The target was a bacterial collagen-like protein.

Target sequence: MKHSKSLLPLLSILLLTQACTITNEGPRGPQGNDGADGVQIYSSTSTIFADDFDIVDEFVSINEFEWDLLDESTVDEGLVLGYLQFEGTTSWHALPFSTPFENDLVNLRYVFDINSFDLLLEGEVADNNEVNEDLFDGDVLRVVAIPPSLLFKSKGLDYRNYNQVAEFYGLDDE

Starting minibinder sequence: RKDKKYIRLVLPNIPEDDAEIVAEVFAAKARRIYGDDYEVSYTVELVREGPPASLYDIVIEIRRKQ

All structures and binding effects described here were computed rather than measured.

The first candidate was R1→Q + V10→W + D18→N. Binder R1 had formed a salt bridge with target E130, V10 had made backbone hydrogen bonds to target T99 and P100, and D18 had hydrogen-bonded to target S91. Calculations indicated that the changes strongly disfavored complex formation. No reliable binding arrangement emerged, and no single change could be blamed.

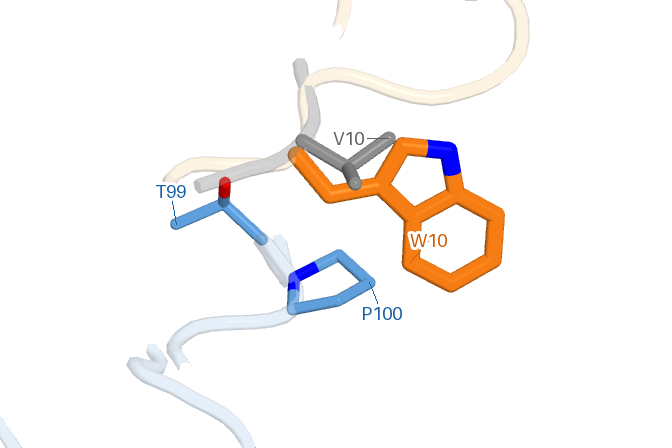
V10→W is overlaid on the parent pose near target T99 and P100, with the old side chain gray, the new one orange and target residues blue. Throughout, dashed lines are the polar contacts of just the one model drawn; the discussion ignores those that don't recur across predictions.

V10→F + L11→Q + P12→D altered the binder's first strand, which had run along target F97, T99 and P100. The changes severely compromised predicted affinity. The binder could not be placed with confidence, perhaps because two nonpolar residues on this strand had become polar.

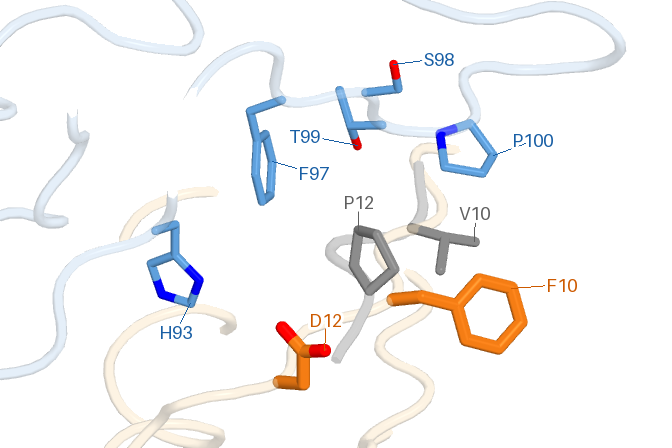
V10→F and P12→D are overlaid on the parent pose near target F97, T99 and P100.

D18→E lengthened a helix residue that had touched target T89 and S91. The modelled binder was about as sticky as before, and the change was not kept. E18 hydrogen-bonded to target T90 and S91, suggesting that either acid could reach this polar loop.

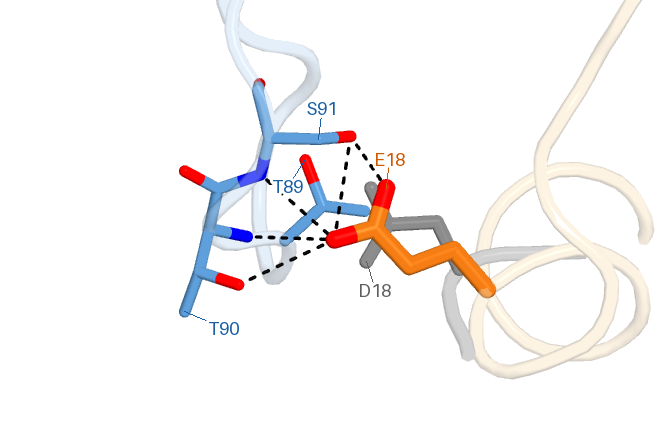
D18→E is shown with target T89, T90 and S91.

In L9→R + I21→L + Y34→R, the leucine had rested against target T99 and F101, the isoleucine had met target G88 and T89, and the tyrosine had grazed target F101. Predicted affinity declined sharply. No dependable pose remained, plausibly because arginine brought a charge into a largely nonpolar contact.

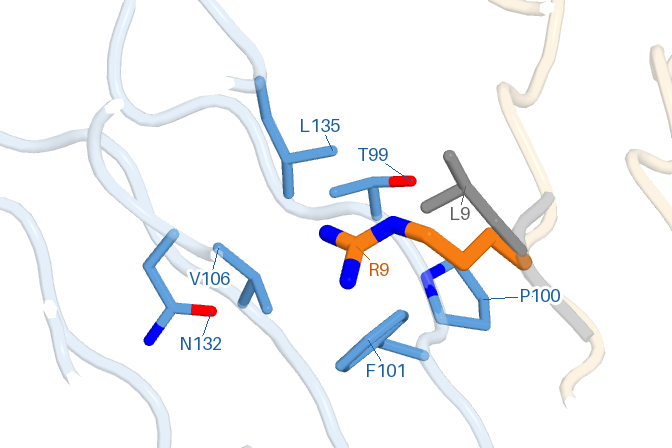
L9→R is overlaid on the parent pose near target T99, F101 and L135.

R1→M + D18→E + V22→A replaced residues that had contacted target E130, S91 and F86, respectively. Relative to the parent sequence, the computed outcome was a loss. The binder shifted, M1 made no lasting contact, and binder V10 lost its backbone bond to target P100. Since D18→E alone had been neutral, alanine's failure to reach target F86 was a likelier cause.

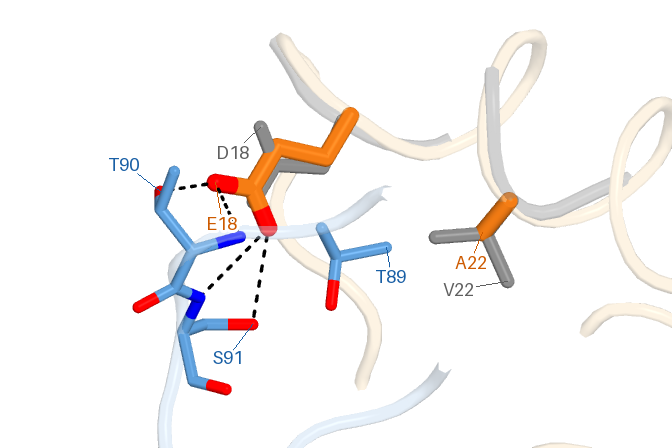
D18→E and V22→A are shown near target T89, T90 and S91, with the parent overlaid on the new pose.

I7→E changed a strand residue that had lain against target F101 and E102. As a result, predicted affinity was reduced. E7 still touched F101, but its negative charge sat close to that of E102, and the two probably repelled each other.

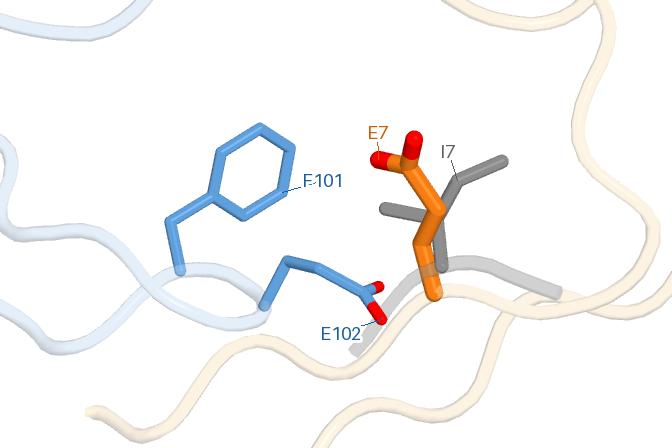
I7→E is shown with target F101 and E102.

D18→A removed the carboxylate that had hydrogen-bonded to target S91. Calculations indicated that this strongly disfavored complex formation. No convincing pose was found. Given the tolerance for glutamate, an acid here probably helped anchor the helix, which alanine's methyl group could not do.

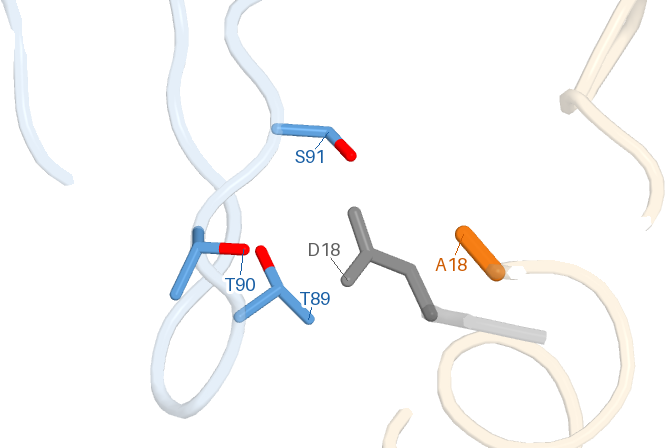
D18→A is shown with target T89, T90 and S91.

Next came I14→R + K29→S + I33→W. Binder I14 had touched target F86, K29 had paired with target D139 and bonded to the nearby backbone, and I33 had met target V131 and D134. The combination badly compromised predicted affinity. The binder's position became uncertain, possibly through loss of the lysine's bonds, although that change was not isolated.

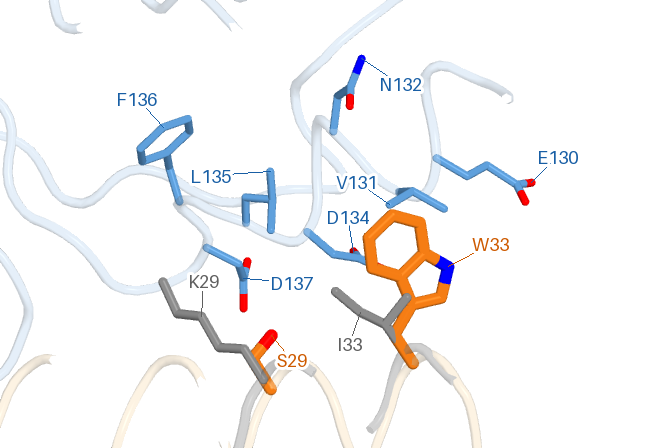
K29→S and I33→W are overlaid on the parent pose near target V131, D134, L135 and D137.

R1→K + I7→V + R8→K involved the salt bridge to target E130, the packing against target F101 and a backbone bond to target E102. The modelled binder was hardly more or less sticky, and the parent sequence stayed. V7 and K8 preserved their contacts, while K1 only brushed target D127, so the salt bridge appeared dispensable.

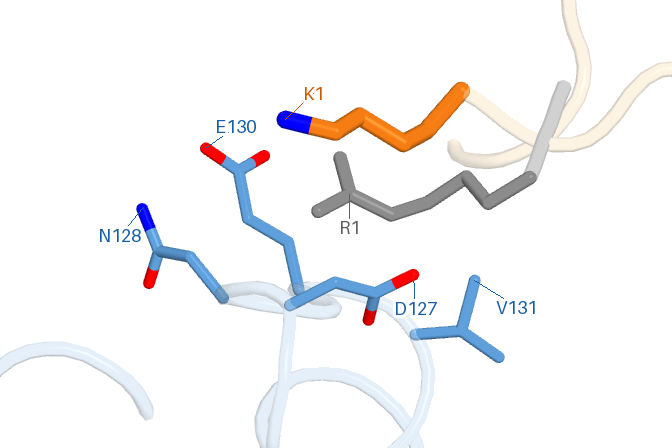
R1→K is shown with target D127, N128 and E130.

In R1→H + R8→L + V25→N, the arginines had engaged target E130 and E102, while the valine had skimmed target E87. Predicted affinity declined. N25 bonded to the backbone of E87, and the binder strand slid by two residues, so that L8 paired with target P100 and Y6 with target E102. The slide separated binder L9 from target F101, which may have contributed.

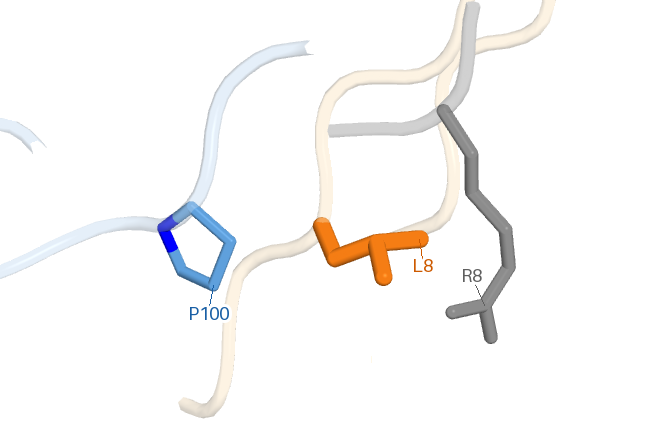
R8→L is shown near target P100, with the parent overlaid on the new pose.

L9→D + P12→L + K29→R replaced residues that had contacted target F101, F97 and D139, respectively. Against the parent sequence, the computed outcome was a large loss. No trustworthy arrangement emerged. As with L9→R, a charge at position 9 was a reasonable suspect, though neither was tested alone.

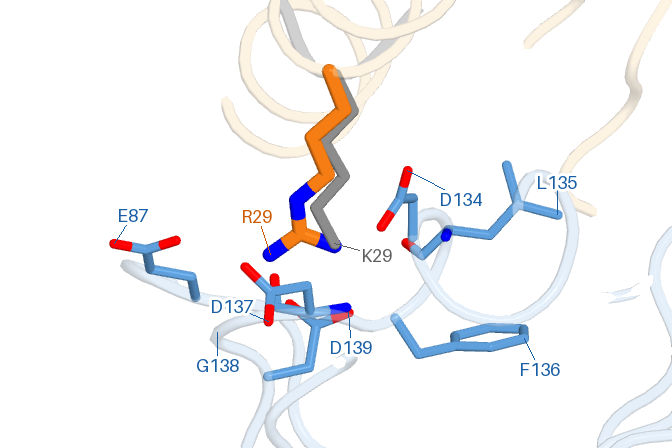
K29→R is overlaid on the parent pose near target L135, D137 and D139.

In R1→H + L11→I + I21→Y, the arginine had paired with target E130, the leucine had lightly touched target F97 and T99, and the isoleucine had met target G88 and T89. Predicted affinity fell as a result. I11 settled against target F86, F97 and T99, but binder V10 and D18 each lost a hydrogen bond. Bulky Y21, still against G88 and T89, may have disturbed the fit.

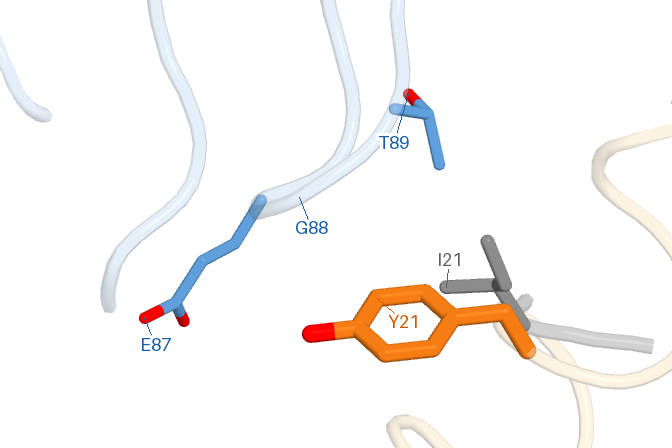
I21→Y is shown with target E87, G88 and T89.

L11→S changed only the leucine that had grazed target F97 and T99. Calculations indicated that it strongly disfavored complex formation. The binder could no longer be positioned reliably, which such faint contacts did not explain. The leucine may have supported the binder's own hydrophobic core.

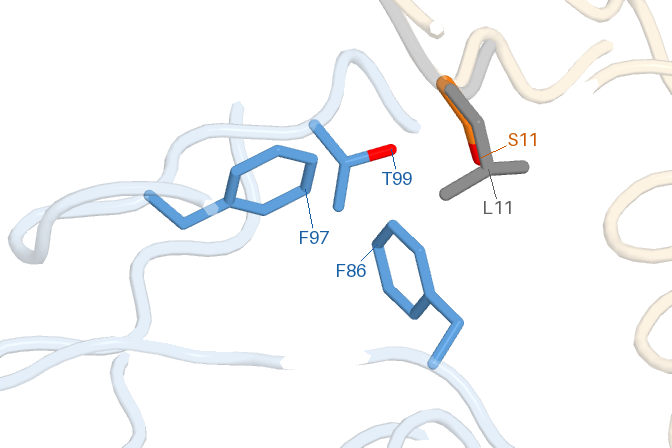
L11→S is overlaid on the parent pose near target F86, F97 and T99.

V22→I added one carbon to the helix residue resting on target F86. It severely compromised predicted affinity. No secure pose remained, suggesting a space too tight for isoleucine. Together with the earlier alanine candidate, this pointed to a narrow size preference.

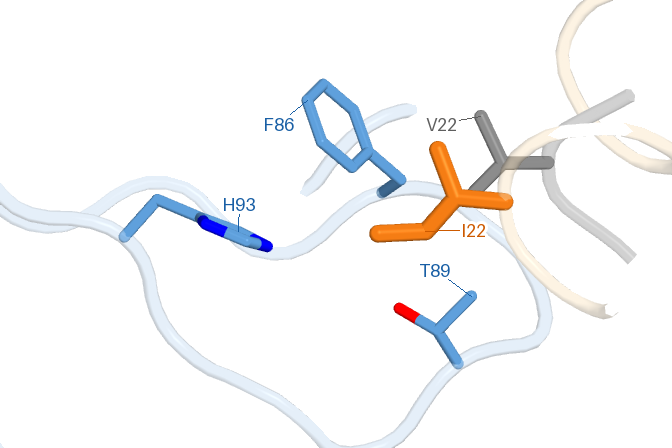
V22→I is shown with target F86, T89 and H93.

I33→D replaced a helix residue that had leaned on target V131 and D134. Predicted affinity declined. D33 lay close to D134, probably causing repulsion, and binder K29 lost its packing against target L135.

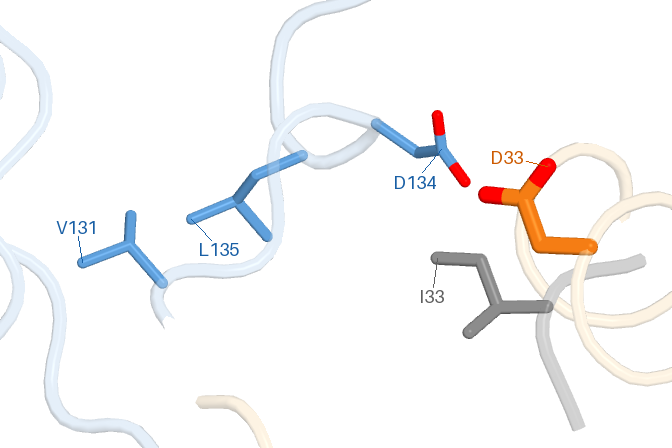
I33→D is shown with target V131, D134 and L135.

In R8→N + V25→S + F26→M, the arginine's backbone had bonded to target E102, the valine had brushed target E87, and the phenylalanine had touched target F86 and L135. The computed outcome was a gain, and this candidate became the parent sequence. N8 kept the backbone bond, S25 made no persistent contact, and M26 retained only L135. These contacts did not explain the gain.

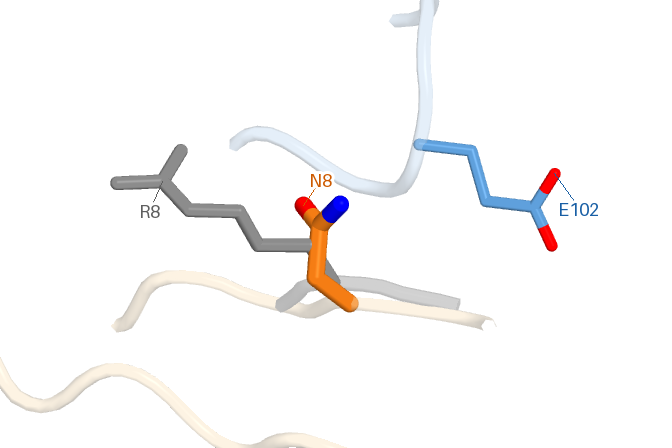
R8→N is shown with target E102.

I21→A shortened a helix residue that had rested on target T89. Predicted affinity rose as a result, and the change was carried forward. A21 still touched T89, while binder L11 now packed against target F86 and F97, and binder I14 moved from target F86 to H93. A smaller side chain probably let the binder settle differently against this loop, consistent with the poorer candidates carrying leucine or tyrosine here.

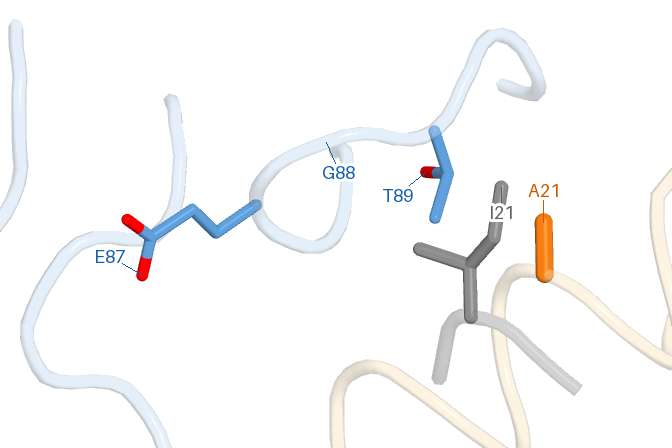
I21→A is shown with target E87, G88 and T89.

In L9→F + P15→S + D18→E, the leucine had contacted target T99, F101 and L135, the proline had skimmed target H93, and the aspartate had hydrogen-bonded to target T90 and S91. Calculations indicated that the changes favored complex formation, and they were kept. The binder shifted, bringing F9 against target F86, F97 and T99, and L11 against target H93. Binder N8 moved its backbone bond from target E102 to T99, E18 simply rested on target S91, and S15 made no steady contact. Aromatic packing by F9 was a plausible reason, though it was not isolated.

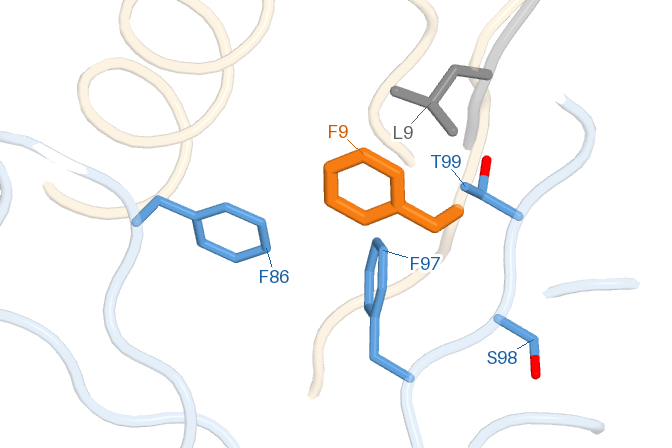
L9→F is shown near target F86, F97 and T99, with the parent overlaid on the new pose.

That candidate was the best overall, carrying R8→N + L9→F + P15→S + D18→E + I21→A + V25→S + F26→M. It was predicted to bind far better than the starting design, with a confidently modelled interface.

Final sequence: RKDKKYINFVLPNISEDEAEAVAESMAAKARRIYGDDYEVSYTVELVREGPPASLYDIVIEIRRKQ

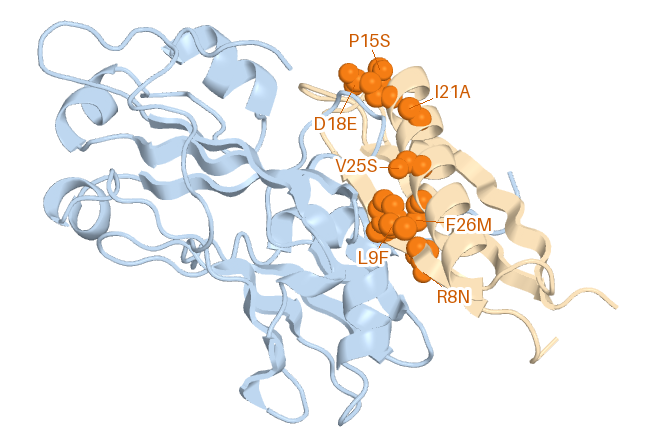
The final complex is shown with the target pale blue, the binder pale orange and side chains that differ from the start as orange spheres.

Overall, the predictions favored a binder that covered target F86, F97, F101 and L135 with nonpolar side chains from a strand and a helix. On the binder strand, this meant hydrophobic residues at 7, 9 and 11, while position 8 contributed through its backbone. On the helix, it meant valine at 22, methionine at 26 and isoleucine at 33, with Y34 also reaching target F101 and E102. A small residue at binder position 21 suited the target loop around T89.

Around that patch, the predictions favored an acid at binder position 18, near target S91. The best design also kept K29 paired with target D139 and used S25 and R32 to engage target E87, though these positions were never tested singly. The predictions argued against acids at binder positions 7 and 33, beside the target's own acids, and against serine at 11, alanine at 18 and isoleucine at 22. With less certainty, they also argued against charge at 9 and bulk at 21.